# Fitting a nanobody to a cupin domain

How can a binder cover a surface that mixes nonpolar side chains with charged and polar ones? Burying the first kind is generally rewarding, while burying the second costs energy unless new partners replace the displaced water. The target here, a cupin domain protein from Endozoicomonadaceae, poses this problem across a patch of strands and loops. Nothing below is measured: every structure and outcome is a computed prediction.

Target sequence: MIKVRKWPLLLIFTCNIVLATEDEASTQSDPLDAVIAAPDSHKVLLENESVRVLRVIIEPGVKEPVHIHKASSVMIVDQPAQIKYYGESDQLIFMTKPTDGKSHQNPQWLDPEGLHSVENIDNKVYKAYRIEIKE

Starting nanobody: QVQLQESGGGLVQAGGSLRLSCVASGRTFSDLVMVWFRQAPGKERKFVAAIDDGRTNYAESVKGRFTISRDNAKNTVHLQMNSLKPEDTAVYYCHSKDTYTLGSYWGKGTQVTVSS

A model of the two together, with the target as the first chain:
Amino acid sequence: MIKVRKWPLLLIFTCNIVLATEDEASTQSDPLDAVIAAPDSHKVLLENESVRVLRVIIEPGVKEPVHIHKASSVMIVDQPAQIKYYGESDQLIFMTKPTDGKSHQNPQWLDPEGLHSVENIDNKVYKAYRIEIKE
Amino acid sequence: QVQLQESGGGLVQAGGSLRLSCVASGRTFSDLVMVWFRQAPGKERKFVAAIDDGRTNYAESVKGRFTISRDNAKNTVHLQMNSLKPEDTAVYYCHSKDTYTLGSYWGKGTQVTVSS
Repeated sequence: MIKVRKWPLLLIFTCNIVLATEDEASTQSDPLDAVIAAPDSHKVLLENESVRVLRVIIEPGVKEPVHIHKASSVMIVDQPAQIKYYGESDQLIFMTKPTDGKSHQNPQWLDPEGLHSVENIDNKVYKAYRIEIKE
Repeated sequence: QVQLQESGGGLVQAGGSLRLSCVASGRTFSDLVMVWFRQAPGKERKFVAAIDDGRTNYAESVKGRFTISRDNAKNTVHLQMNSLKPEDTAVYYCHSKDTYTLGSYWGKGTQVTVSS
């Protein structure tokens, strides 16, 4: 039942954990990375040395685990939904307005994001592609 | 793209006040949630305050001392910081979020230093 990755979680309190969390492919190895911390809503579609393409899916009523996005990204929302956006301590930062299908859709630039989570409060699935730009 | 420019930082004694401003350019300001974050040396960037269509949210550590406001005609968001404490020392970043697509941009930051 244990997640067998170089012992990331409980050893993070020691200096040894720092050595086990190398920067190589850092978005994949960070325990807070979206693909690791919020895997149900972030699926890798394609990854090479230049980009990582994620399919972002958040079902109605689902609130993501807290996660980060270290890379700048281009995002294409193909199905908007009403969401609440929370910061690291579960404080509500904002929620989206009722959609009218307008030009806010695509594509969008996203600078890196610290700890956050999204909750889908709509009856529609939130769907997007997120293209992370590797440096 | 959206460009954000902060101003109003500086050195102030504990108990004092500062008013930060952030001017946004590049797209319709009224579509954005405007957010302030701060980052103390060696720490992670932390949420301070956010404003959308008049709804405001604050970090617990600043409630009652800081006030966020916006002027849509001038594409500007303000952070009024009263009763400043040394713990408020940080680089303060303006941040914007698109309310439909979550598109986001950061400003370059402005230093606030609160001396005892």

Residues are numbered sequentially along each chain, without an antibody numbering scheme. Each candidate is built on, and compared with, the best design so far.

## 1. Position 105

What does Y105K do in the binder's CDR3?

Computed binding goes up. Tyrosine packs against target Trp109, whereas lysine forms a salt bridge with target Asp111. Binder Thr101 loses its contact with target Val77. Pairing with the nearby carboxylate appears to be worth more than the packing given up. Y105K is carried forward.

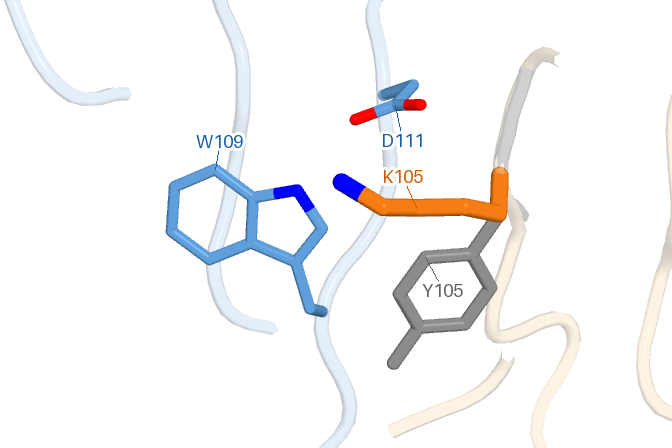
Y105K beside target Trp109 and Asp111, with the old side chain gray, the new one orange and target residues blue. In every panel, a dashed line is a polar contact in that particular model; the discussion ignores those that don't recur across predictions.

## 2. Positions 30 and 58

How does the binder fare with S30T in CDR1 and Y58D in CDR2?

The calculation finds little difference. Serine and threonine both merely graze target Lys97. Tyr58 makes a backbone hydrogen bond to target Gln91, while aspartate only brushes that residue, so the bond seems dispensable. Neither substitution is kept.

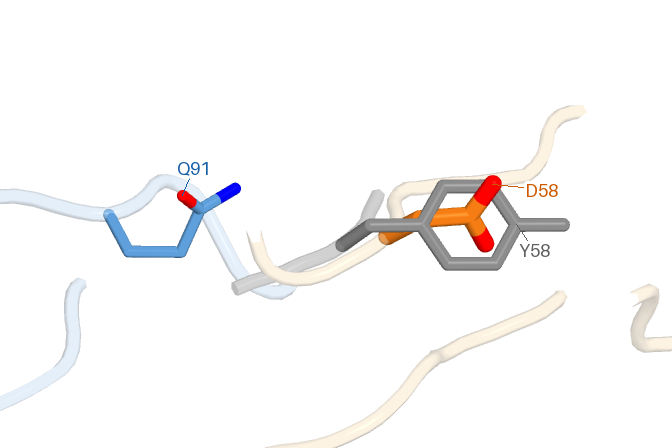
Y58D with target Gln91.

## 3. Position 58

What happens with Y58K in CDR2?

The score is essentially level, and tyrosine stays. Lysine also trades the backbone hydrogen bond for a glancing contact with target Gln91. With both charges tolerated, this side chain probably contributes little to the interface.

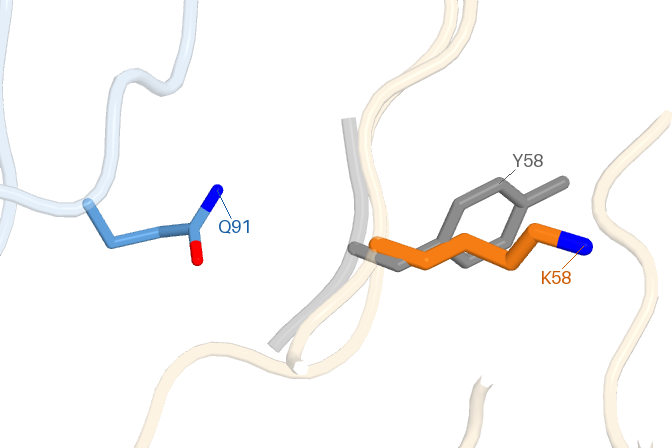
Y58K with target Gln91.

## 4. Positions 57 and 102

What follows from N57T in CDR2 together with L102G in CDR3?

The pair is disfavored by the calculation and is dropped. Asn57 hydrogen-bonds to the backbone of target Ile93; threonine bonds instead to that of Leu92 and rests against Gln91. Binder Leu102 packs against target Ile83 and Phe94, while glycine hardly reaches Leu110. Binder Asp53 also loses its salt bridge to target Lys97, and binder Tyr58 its hydrogen bond. Uncovering the nonpolar patch is a plausible cost, but this candidate cannot separate the two substitutions.

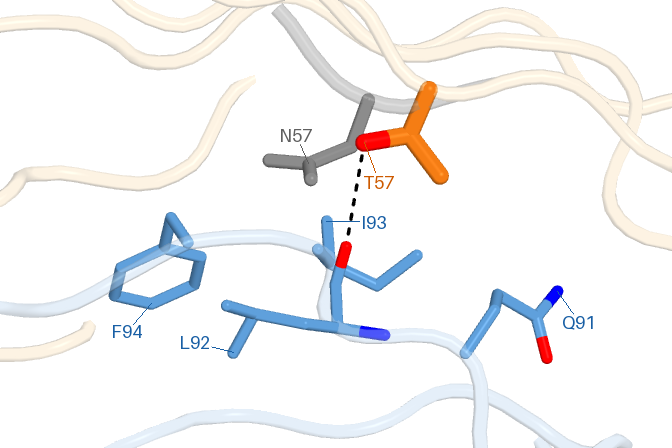
N57T with target Gln91, Leu92, Ile93 and Phe94.

## 5. Position 101

How does T101L in CDR3 affect the design?

It is expected to enhance affinity and joins the best design so far. Threonine lies against target His104 and Gln108, hydrogen-bonding to the latter. Leucine gives up that bond but touches both residues, plus Val77 and Gln105. Binder Thr99 gains a backbone-to-backbone hydrogen bond with target Lys97, while binder Tyr58 loses its bond to Gln91. The gain may come from broader packing, from the loop settling differently, or both.

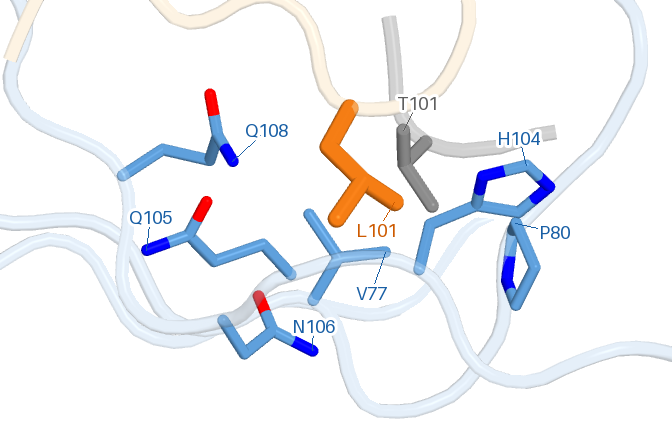
T101L among target Val77, His104, Gln105 and Gln108.

## 6. Position 100

What is the effect of Y100S in CDR3?

Computed binding goes down sharply, so tyrosine remains. Its ring packs against target Lys97 and His104, whereas serine only skims Pro80. Binder Thr99 loses its backbone bond, and binder Leu101 parts from target Val77 and Gln105. A new hydrogen bond from binder Lys97 to target Tyr85 does not compensate. The ring probably both covers the target and supports the neighboring loop.

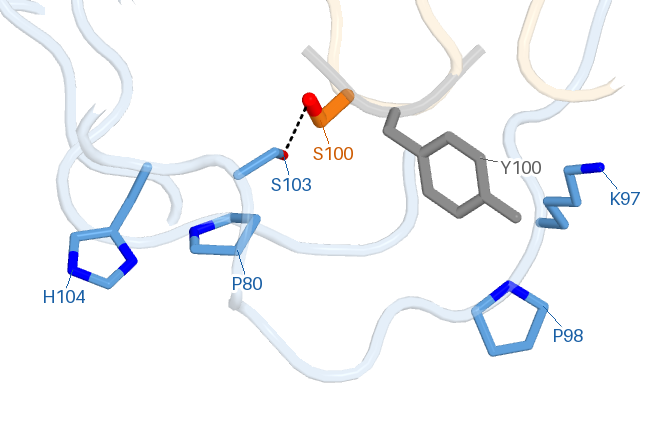
Y100S with target Pro80, Lys97 and His104.

## 7. Position 103

How does G103D in CDR3 change the prediction?

It is computed to be strongly unfavorable and is discarded. Glycine lightly contacts target Gln108, Trp109 and Leu110. With aspartate, the binder cannot be placed reliably, so there are no new contacts to interpret. Added bulk, added charge or lost backbone freedom could each be responsible.

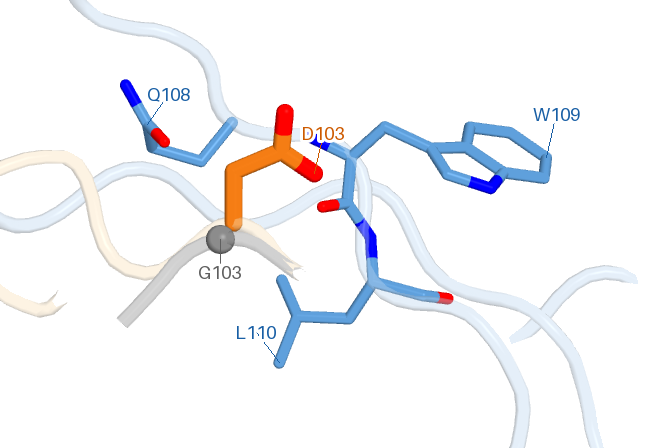
G103D laid onto the earlier design's pose, with target Gln108, Trp109 and Leu110.

## 8. Position 103 again

And what of G103N?

This candidate is also far inferior by the score, and its binding arrangement is equally uncertain. Asparagine is about the size of aspartate but neutral, so charge alone cannot account for both results. The loop may need glycine's small size or unusual backbone angles beside target Gln108 to Leu110. Glycine stays.

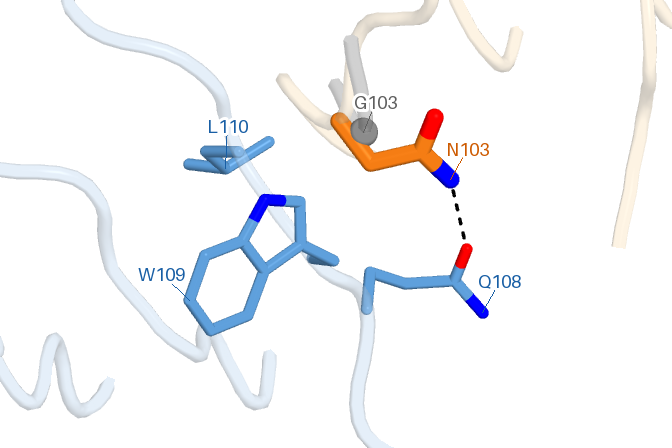
G103N with target Gln108, Trp109 and Leu110.

## 9. Positions 30 and 99

What comes of combining S30Q in CDR1 with T99L in CDR3?

Computed binding barely moves, and neither is retained. In the best design so far, Ser30 and Thr99 each hydrogen-bond through their backbones to target Lys97, and Thr99 also packs against it. Glutamine makes no lasting contact, and leucine turns to target Phe94. Binder Tyr100 leaves target His104, and binder Leu101 leaves Gln105. The new nonpolar contact may offset these losses.

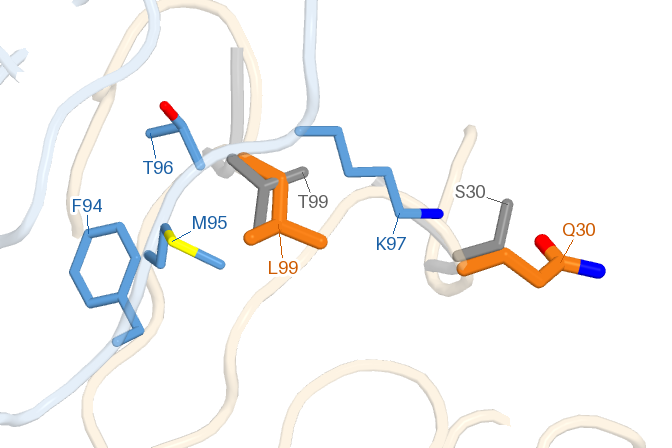
T99L and S30Q with target Phe94, Met95, Thr96 and Lys97.

## 10. Position 98

How does the calculation treat D98E in CDR3?

It strongly disfavors the substitution, which is dropped. Both acids only graze target Gln108, so their direct contacts do not explain this. Nearby, binder Thr99 loses its backbone bond, binder Leu101 leaves target Gln105, and binder Tyr100 picks up target Thr99. The extra methylene may disturb the shape of the loop.

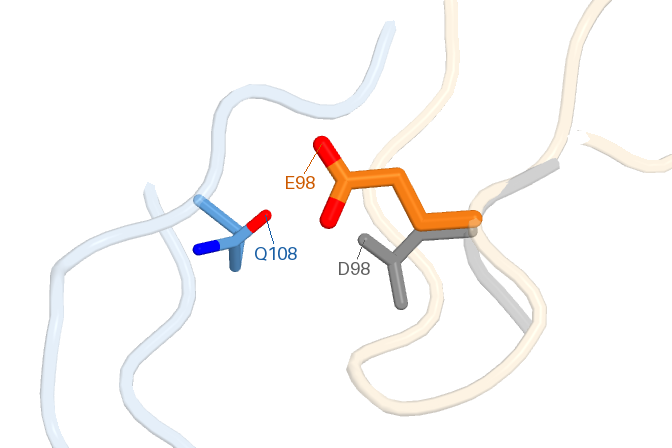
D98E with target Gln108.

## 11. Position 101 again

What does L101S do in CDR3?

Predicted affinity is about unchanged, and leucine stays. Serine gives up target Val77, His104 and Gln105, but packs against Gln108 and hydrogen-bonds to it. Binder Tyr58 regains its bond to Gln91, while binder Thr99 and Tyr100 lose their contacts with target Lys97. Nonpolar bulk thus seems to be only one way to serve this position. The contacts do not explain why serine matches leucine when the similar threonine falls short.

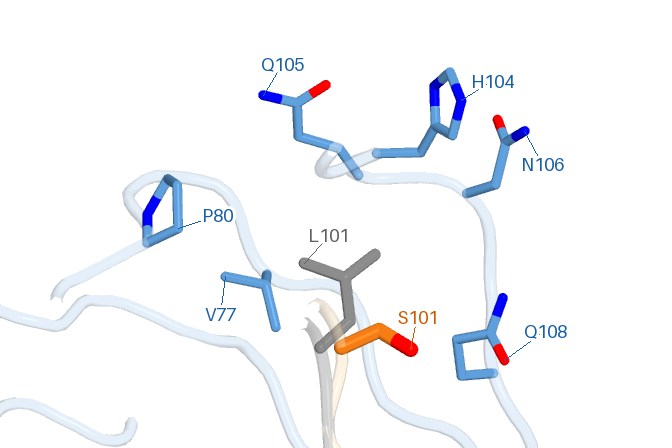
L101S among target Val77, His104, Gln105 and Gln108.

## 12. Position 27

What is the outcome of R27Y in CDR1?

It is expected to reduce affinity greatly and is not kept. Arginine just brushes target Gln108, and tyrosine finds no stable partner. The binder shifts: its Leu101 moves from target Val77 to Ile83, its Leu102 picks up Val77 and Gln108, and its Thr99 and Tyr100 lose hold of target Lys97. Arginine may help set the binding orientation, though its faint contact does not show how.

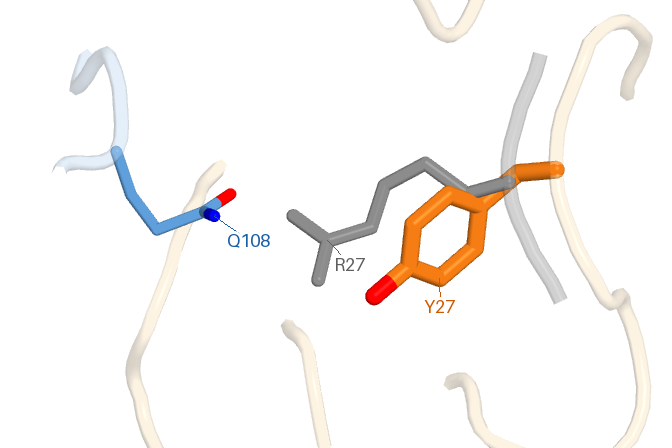
R27Y with target Gln108.

## 13. Positions 97 and 104

How do K97N and S104M, both in CDR3, fare together?

They are far inferior by the score and are discarded. Binder Lys97 packs against target Tyr85 and Phe94 and forms a salt bridge with Glu113; asparagine keeps only Phe94. Binder Ser104 pairs its backbone with target Trp109 and Asp111, and makes a further hydrogen bond to the Asp111 backbone. Methionine instead lies against Tyr85 and Glu113. The salt bridge from binder Lys105 disappears too. Packing apparently cannot replace this polar network, although each substitution's share of the loss is unknown.

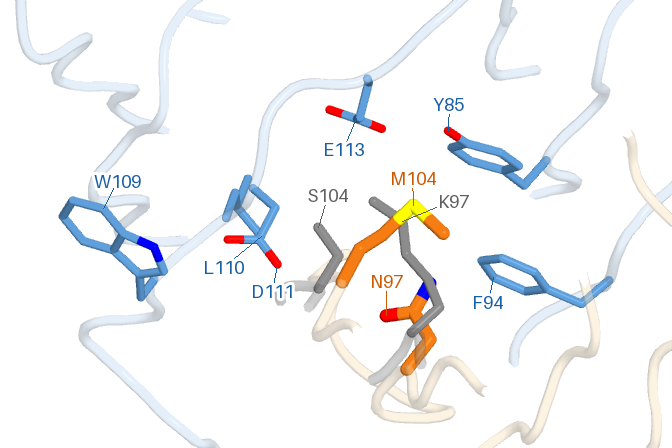
S104M and K97N with target Tyr85, Phe94, Trp109, Asp111 and Glu113.

## 14. Positions 57 and 104

What results from N57T in CDR2 with S104G in CDR3?

Computed binding falls steeply, and the pair is dropped. Residue 57 again moves its hydrogen bond from the backbone of target Ile93 to that of Leu92. Glycine loses serine's hydrogen bonds and only skims target Leu110 and Asp111. Binder Val35 and Ala50 leave Ile93, and binder Asp53 loses its salt bridge. Both candidates that replace Ser104 lose its backbone pairing, which suggests it matters, but neither tests it alone.

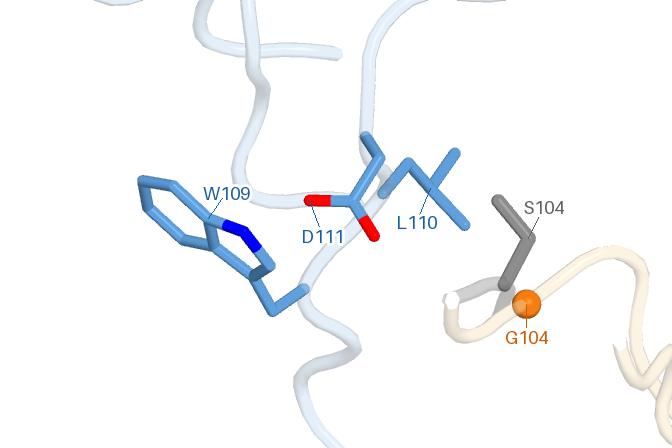
S104G with target Trp109, Leu110 and Asp111.

## 15. Positions 52 and 57

What happens when D52T accompanies N57T in CDR2?

The combination is favored by the calculation, and both are carried forward. Asp52 has no persistent target contact, and its replacement grazes Phe94. Thr57 gives up asparagine's hydrogen bond, lightly touching target Leu92 and Ile93. Elsewhere, binder Phe47 gains a backbone hydrogen bond to target Glu88, and binder Asp98 packs against and hydrogen-bonds to Gln108. Binder Val35 and Ala50 leave Ile93, and binder Leu101 leaves Gln105.

Removing an unpaired charge near a nonpolar surface may help, but neither substitution can be credited alone. The result does suggest that the earlier losses alongside N57T owe more to its partners.

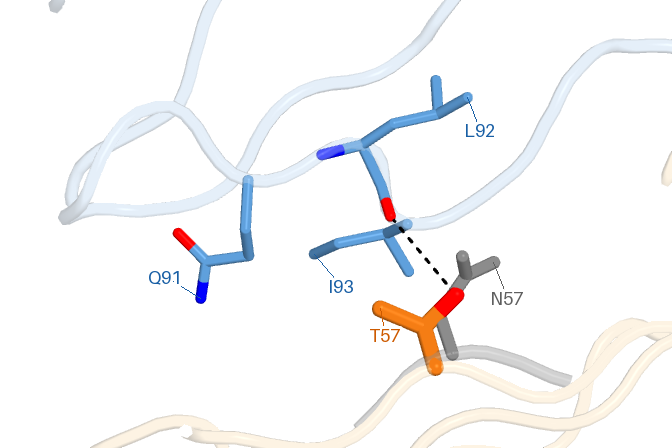
N57T with target Gln91, Leu92 and Ile93.

## The resulting design

The best design overall carries D52T, N57T, T101L and Y105K. It is far superior to the start by the score, and its interface is predicted with confidence.

Final nanobody: QVQLQESGGGLVQAGGSLRLSCVASGRTFSDLVMVWFRQAPGKERKFVAAITDGRTTYAESVKGRFTISRDNAKNTVHLQMNSLKPEDTAVYYCHSKDTYLLGSKWGKGTQVTVSS

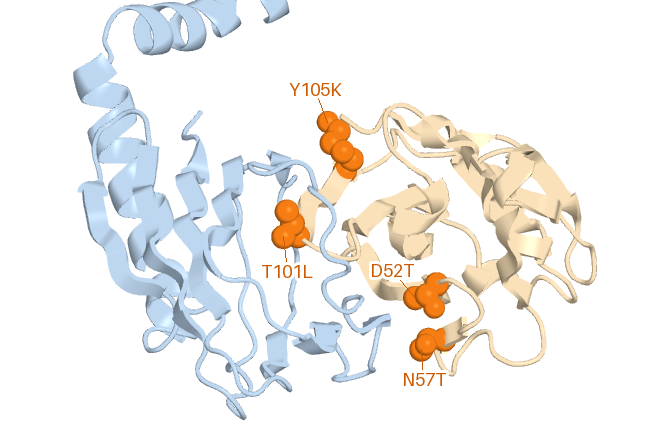
The final complex, with the target pale blue, the binder pale orange and side chains that differ from the start as orange spheres.

## What this target wants

The predictions favor an interface carried mainly by CDR3. Lysines at binder positions 97 and 105 pair with target Glu113 and Asp111. Between them, a small hydroxyl-bearing residue at 104 holds to the backbone of target Trp109 and Asp111, with framework Trp106 bonding alongside. An aromatic ring at 100 covers target Lys97 and His104, and a leucine at 102 covers Met75, Ile83 and Phe94. Position 101 accepts either leucine or serine beside target Gln108.

Outside CDR3, binder Val33 and Phe47 supply nonpolar packing against target Phe94 and Ile93, and binder Asp53 pairs with target Lys97. The threonines at 52 and 57 are favored as a pair, while 30 and 58 appear tolerant.

The predictions also favor keeping binder Gly103, Asp98 and Arg27, even where their contacts look slight. They argue against adding a side chain at 103, lengthening the acid at 98, putting tyrosine at 27 or shrinking the ring at 100. Less certainly, since these changes come only in pairs, they argue against replacing binder Lys97, Leu102 or Ser104.